# Reading the interface of a minibinder against a PTS subunit IIB

The target, PTS mannose/fructose/sorbose transporter subunit IIB from Absicoccus: MKLILTRIDNRLIHGQVLTEWCEYVQADVVVVANDAVAKDHLRKSLMKLSEPKTVTTYYYTLEQTIQVFKAWTASQNVVLLCETPQDVLQLVQGGIPIHQVNVGNMHMAPGKQRIATSVAIDENDREVFQKLKAWGIECEIRPMPQSTIEKSDALY

The starting design, a 93-residue minibinder: GLSIEEVLKILKKKVEEGTLFEISKEELEAFIEALEELLEKKGEEMLQELLDALEDLIDMSKMSKKEKKKYKKVFRDYFKYVMKVHEEKKAAQ

Predicted starting complex, target first:
């Protein structure tokens, strides 16, 4: 398998946005790595409404994702979706070979600071991005494939 | 009645085929019941996730821009209605 995109998106399955990314990177598979979604059949059913038609989508816990990636033998282009930077860090610590992170959508919420059009973070998020950088993982703010690559220094 | 999952499959098919105007009274009633059940069992956040997913589904469809705007408004109005009814029931208790 080839991990061609690791994306943070608070919506996980973000309809037209995800479809455009999957087409751009020529994805075969989307893995949604999220404990809450993986354990909730109804929530999975909601997300299935707007899955891209061109890919097979799997819903795994973070631990299942780690195990599945270790055993993955098929030659497929894989997009990995995480809700939060904390979840990305857990997958990295579990041995998934993430070298770059697409920061696509992190919603404004109480206690967060907007640092880009689609990205708001708090101090806990910033600490995680600092850890990812210290591990040599590049984080890039890019909501859509055609978007101008924004300076990622504000993540830190 | 139909389960939430069965209602969602019906809605997805009708949106993809462009036949949402053909939704029956029985199907619409099942949808409203599913929204009420979802709100009661899972709360407002899950209902909002459903609305977001339905709007994405509409946007991804082959419907015209005018039809997409119309149906997104229809779903938003039903969601507001269900939320209002739910809040009134809580206030009466």

The site centred on a helical stretch of the target that exposed Leu42, Leu46 and Leu49, bordered by Asp40 and Arg43. Binder helices 1, 2 and 3 gathered around these leucines, and helix 3 also reached a target loop carrying Arg11 and Gly15.

All structures and binding outcomes here are predictions, with no affinity measurements behind them. Each mutant was built on the best design so far and compared with it, and every change was to the binder.

## Away from the contact surface

Lys80Asp was predicted to strengthen binding. Position 80, in binder helix 4, made no lasting contact with the target as either lysine or aspartate, so the contacts did not explain the gain. The charge reversal was carried forward.

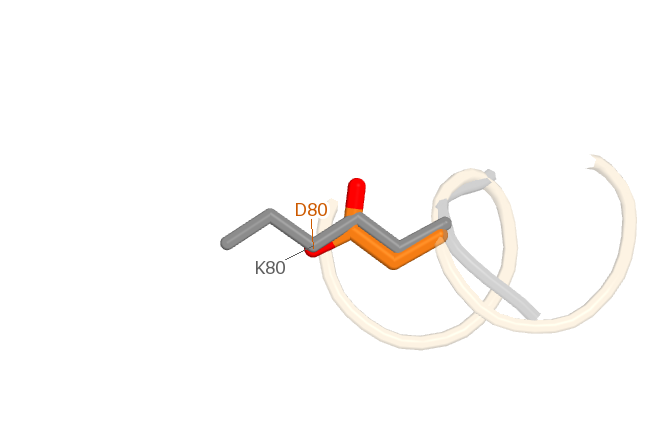
Lys80Asp, with the old side chain in gray and the new in orange; target residues, blue in close-ups, are too distant to appear here. These views use one predicted model apiece and draw its polar contacts as dashes; the text counts only contacts that most of the models share.

## Helix 2 beside target Leu42

Leu38Ala made predicted binding much weaker. The binder's leucine had rested against target Leu42, and alanine lost that contact. Binder Met46 shifted from target Leu46 to Leu42, and binder Ala53 picked up Leu46, but this apparently could not make up for the missing bulk. Leucine stayed.

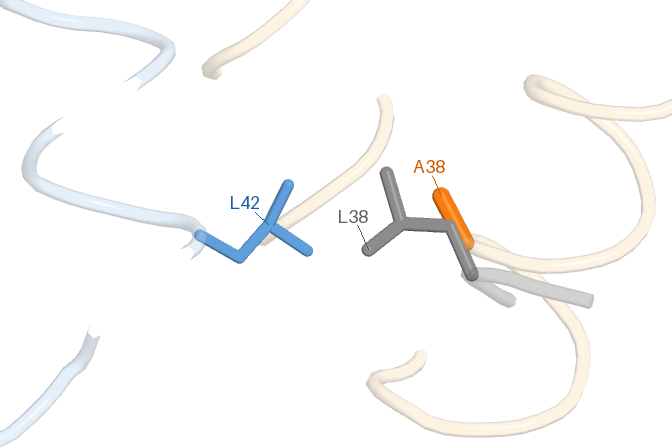
Leu38Ala beside target Leu42.

Leu38Lys was predicted to weaken binding sharply and was dropped. The model could not place this mutant on the target with confidence, leaving no new contacts to read. A charged group was plausibly a poor replacement for the hydrocarbon that had met target Leu42.

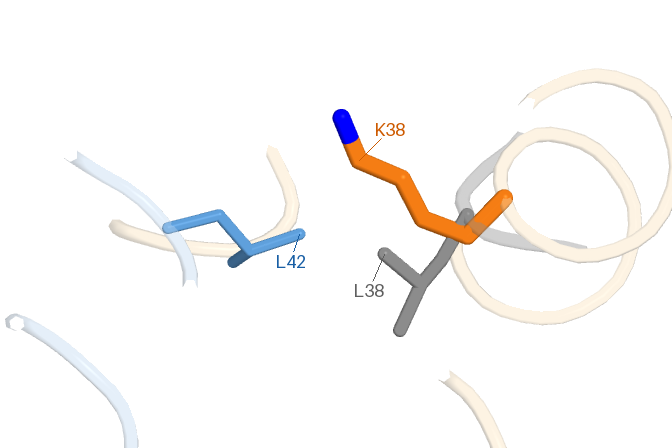
Leu38Lys, shown with target Leu42.

With Leu38Gly, the modelled interaction got far weaker, and the change was discarded. Contact with target Leu42 vanished, as did a hydrogen bond from binder Glu5 to target Ser45, although other binder residues gained contacts with the target leucines. Glycine offers no side chain and tends to destabilize helices. Together, these mutants suggested that position 38 needed a sizeable nonpolar residue.

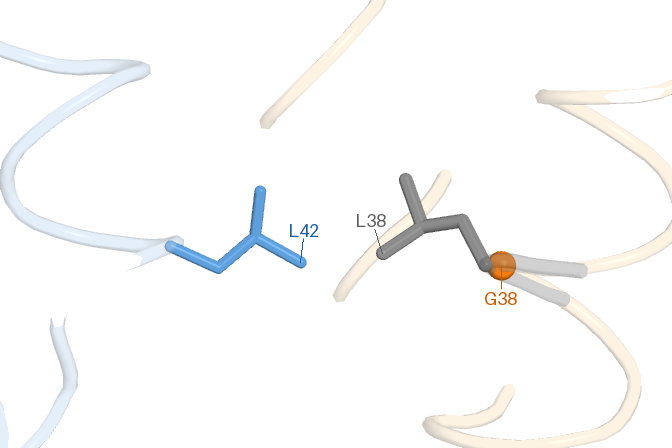
Leu38Gly and target Leu42.

## Helix 3 and the target loop

Asp56Asn left the binder much less likely to bind, by the model. Aspartate had formed a salt bridge with target Arg11 and a hydrogen bond to the backbone of target Gly15; the mutant gave no reliable bound arrangement. Asparagine has nearly the same shape but is neutral, which pointed to a role for the charge. Aspartate was kept.

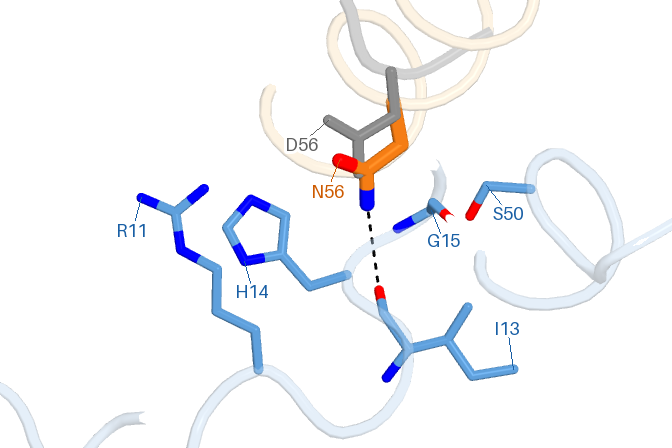
Asp56Asn among target Arg11, Ile13, His14, Gly15 and Ser50.

For Leu50Val+Met60Asn, predicted binding was much weaker, and neither change was kept. Valine still touched target Leu46. Asparagine stayed against target Gly15 and Gln16 and added a hydrogen bond to the Gln16 backbone, but lost methionine's contact with target Ser50. Among other shifts, binder Asp56 gained a hydrogen bond to that serine, while binder Glu5 and Leu8 let go of target Ser45. Reduced nonpolar bulk may have been the cost, but it could not be assigned to either change alone.

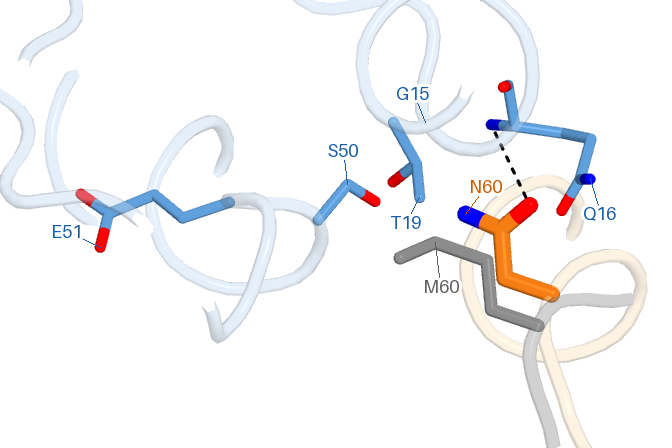
Met60Asn near target Gly15, Gln16, Thr19, Ser50 and Glu51.

## Helix 1 along the target helix

Glu5Gln+Leu8Gly was predicted to weaken binding greatly and was set aside. Binder Glu5 had hydrogen-bonded to target His41 and Ser45, whereas glutamine leaned on target Leu42. Binder Leu8 had covered target Ser45 and Leu49, whereas glycine only grazed Leu49. Binder Ile4 also lost target Leu42. Polar contacts and packing suffered together, so either change could have been responsible.

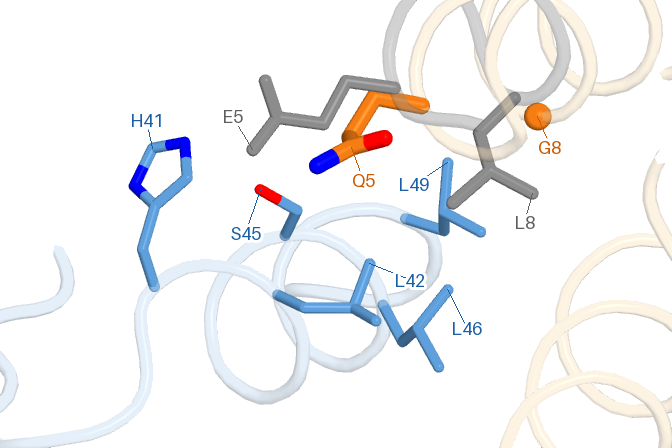
Glu5Gln+Leu8Gly facing target His41, Leu42, Ser45, Leu46 and Leu49.

Ile4Met left predicted binding about the same. Both side chains lay against target Leu42, suggesting that this spot accepted either a branched or a flexible nonpolar residue. The best design so far retained isoleucine.

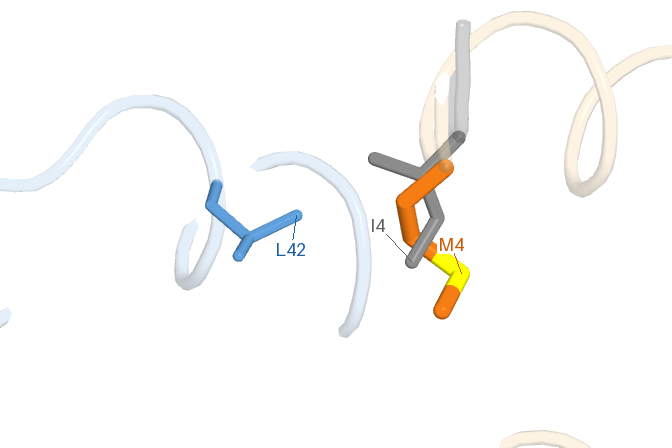
Ile4Met next to target Leu42.

## Between the target loop and helix

With Ala53Phe, in binder helix 3, the modelled interaction became much weaker. Alanine had touched target Leu49; the ring reached target Ile13, Leu46 and Met47 as well, while binder Glu5 lost its hydrogen bond to target Ser45. The ring may have crowded a close-fitting spot, a reminder that touching more of a target need not mean fitting it better. Alanine stayed.

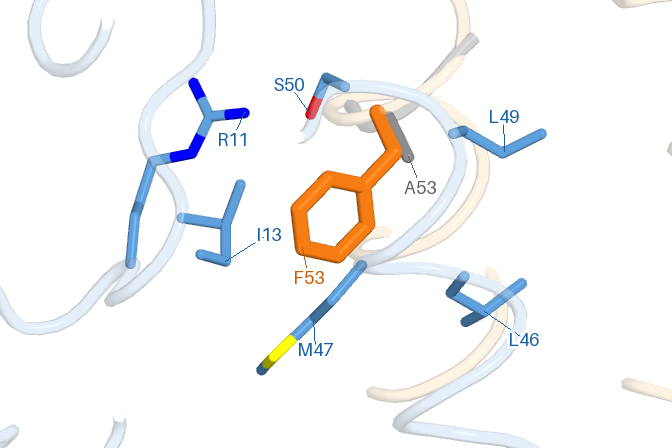
Ala53Phe with surrounding target residues, including Ile13, Leu46, Met47 and Leu49.

Asp56Glu made predicted binding far weaker and was not kept. Glutamate preserved the salt bridge to target Arg11 and the hydrogen bond to target Gly15, moved its packing from Gly15 to target His14, and added a hydrogen bond to target Ser50. These contacts did not readily explain the loss. Taken with Asp56Asn, the result suggested that both aspartate's charge and its short reach mattered.

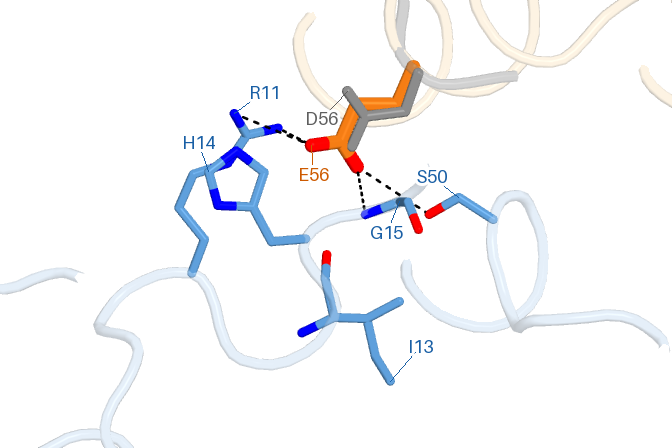
Asp56Glu among target Arg11, Ile13, His14, Gly15 and Ser50.

## Around target Leu42 and the binder's loops

Ile23Met+Leu38Ile was predicted to strengthen binding, and both changes joined Lys80Asp in the best design so far. Position 23, in a binder loop, had no persistent target contact before or after. Isoleucine at 38 only brushed target Leu42, where leucine had packed against it, so the contacts offered no clear reason for the gain. Isoleucine did preserve nonpolar bulk, consistent with the earlier mutants at 38, but neither change could be credited alone.

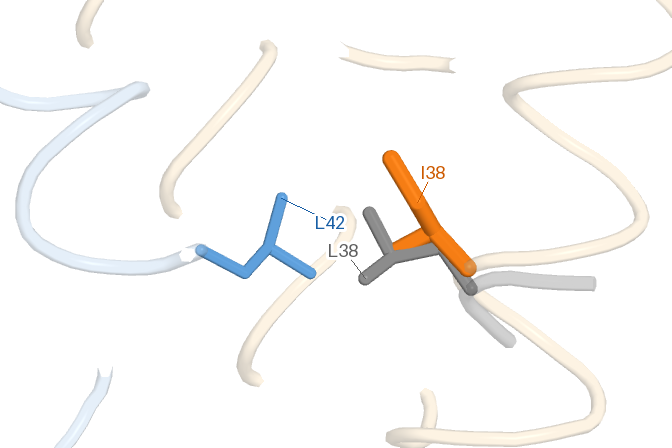
Leu38Ile beside target Leu42.

Lys42Asn had little effect on the modelled interaction. This helix 2 lysine had formed a salt bridge with target Asp40 in the starting design, but in the best design so far it only rested on target Leu42. Asparagine did the same, which may explain the tie. Lysine was retained.

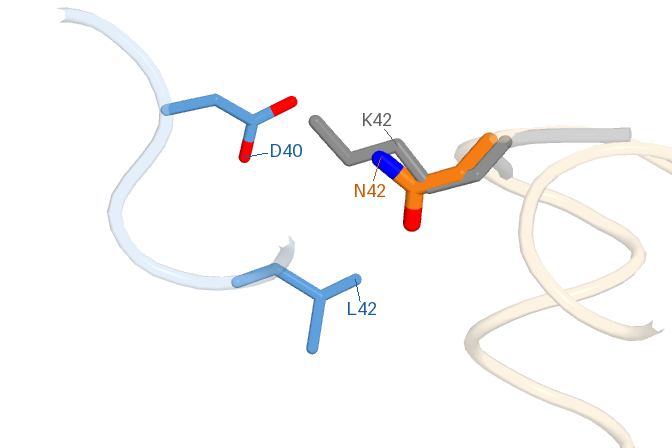
Lys42Asn near target Asp40 and Leu42.

The Leu2Tyr mutant was about as likely to bind, by the model, and was not adopted. Neither residue at this loop position near the binder's N terminus engaged the target steadily. Binder Met60 lost contact with target Gln16 at no evident cost.

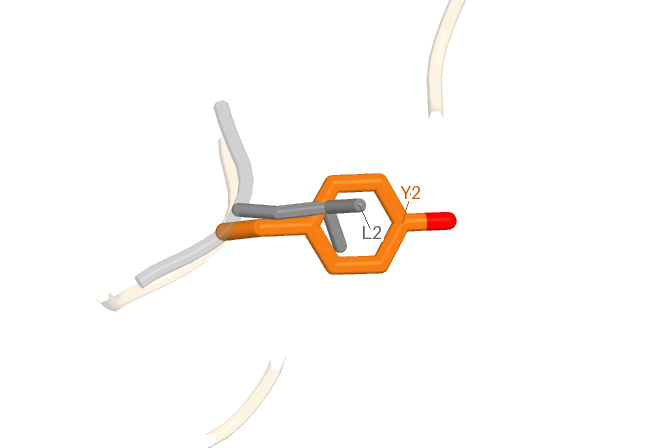
Leu2Tyr, with no target residue near enough to be drawn.

## Facing target Leu46 and Leu49

With Leu50Phe, predicted binding was stronger, and the change was carried forward. Leucine in binder helix 3 had contacted target Leu46, while phenylalanine spanned both Leu46 and Leu49. The broad ring probably covered this nonpolar surface more fully. That reading also fitted the earlier mutant with the smaller valine here, although it had carried a second change.

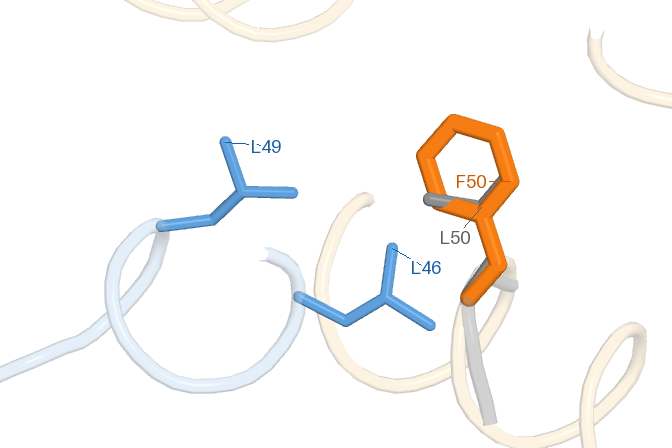
Leu50Phe opposite target Leu46 and Leu49.

Leu8Phe+Met46Arg was predicted to weaken binding severely and was rejected. Phenylalanine in binder helix 1 kept leucine's contacts and added target Leu42. Arginine in helix 3 lost methionine's contact with target Leu46 and placed a positive charge near target Arg43. The salt bridge from binder Lys42 to target Asp40, which had reappeared by then, was also lost. Charge repulsion was a plausible cause, but crowding by the ring could not be excluded.

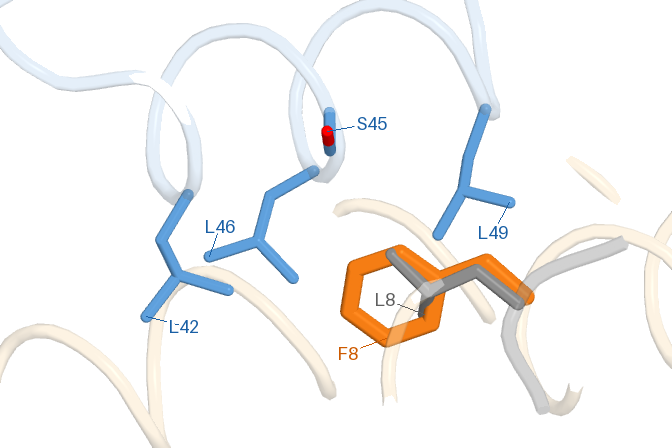
Leu8Phe with target Leu42, Ser45, Leu46 and Leu49.

## The whole interface

The best design overall carried Ile23Met+Leu38Ile+Leu50Phe+Lys80Asp. Its predicted binding was much stronger than that of the starting design, and its interface was modelled with confidence.

Its sequence: GLSIEEVLKILKKKVEEGTLFEMSKEELEAFIEALEEILEKKGEEMLQEFLDALEDLIDMSKMSKKEKKKYKKVFRDYFDYVMKVHEEKKAAQ

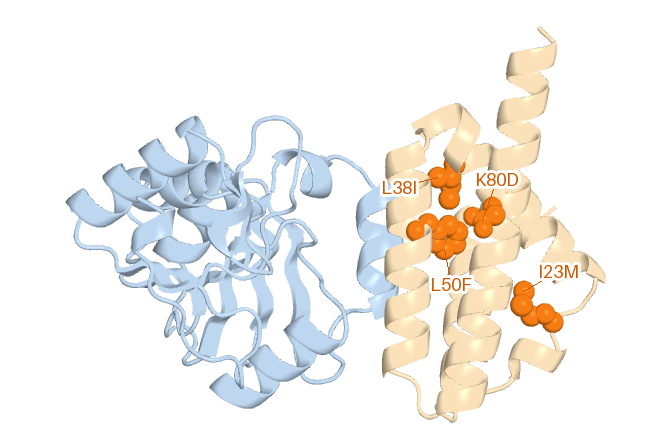
The final complex, with the target in pale blue, the binder in pale orange and the side chains that differ from the start as orange spheres.

Against this target, the predictions favored nonpolar cover for the exposed leucines: binder Ile38 against target Leu42, and binder Leu8, Met46, Phe50 and Leu57 over the patch formed by target Leu46 and Leu49. They preferred an aromatic ring at binder position 50 but a small side chain at 53. At the target loop, they favored the short, negative binder Asp56 against target Arg11 and the Gly15 backbone, with binder Met60 packing nearby.

Polar contacts lined the rim, pairing binder Glu5 with target His41 and Ser45, binder Lys12 with the backbone of target Lys48, and binder Glu49 with target Arg43, though none was tested alone. The predictions argued against alanine, glycine or lysine at binder position 38, a bulky ring at 53, and a neutral or longer replacement at 56. Less certainly, because the changes came in pairs, they also disfavored removing the side chain at binder position 8 or placing a positive charge beside target Arg43.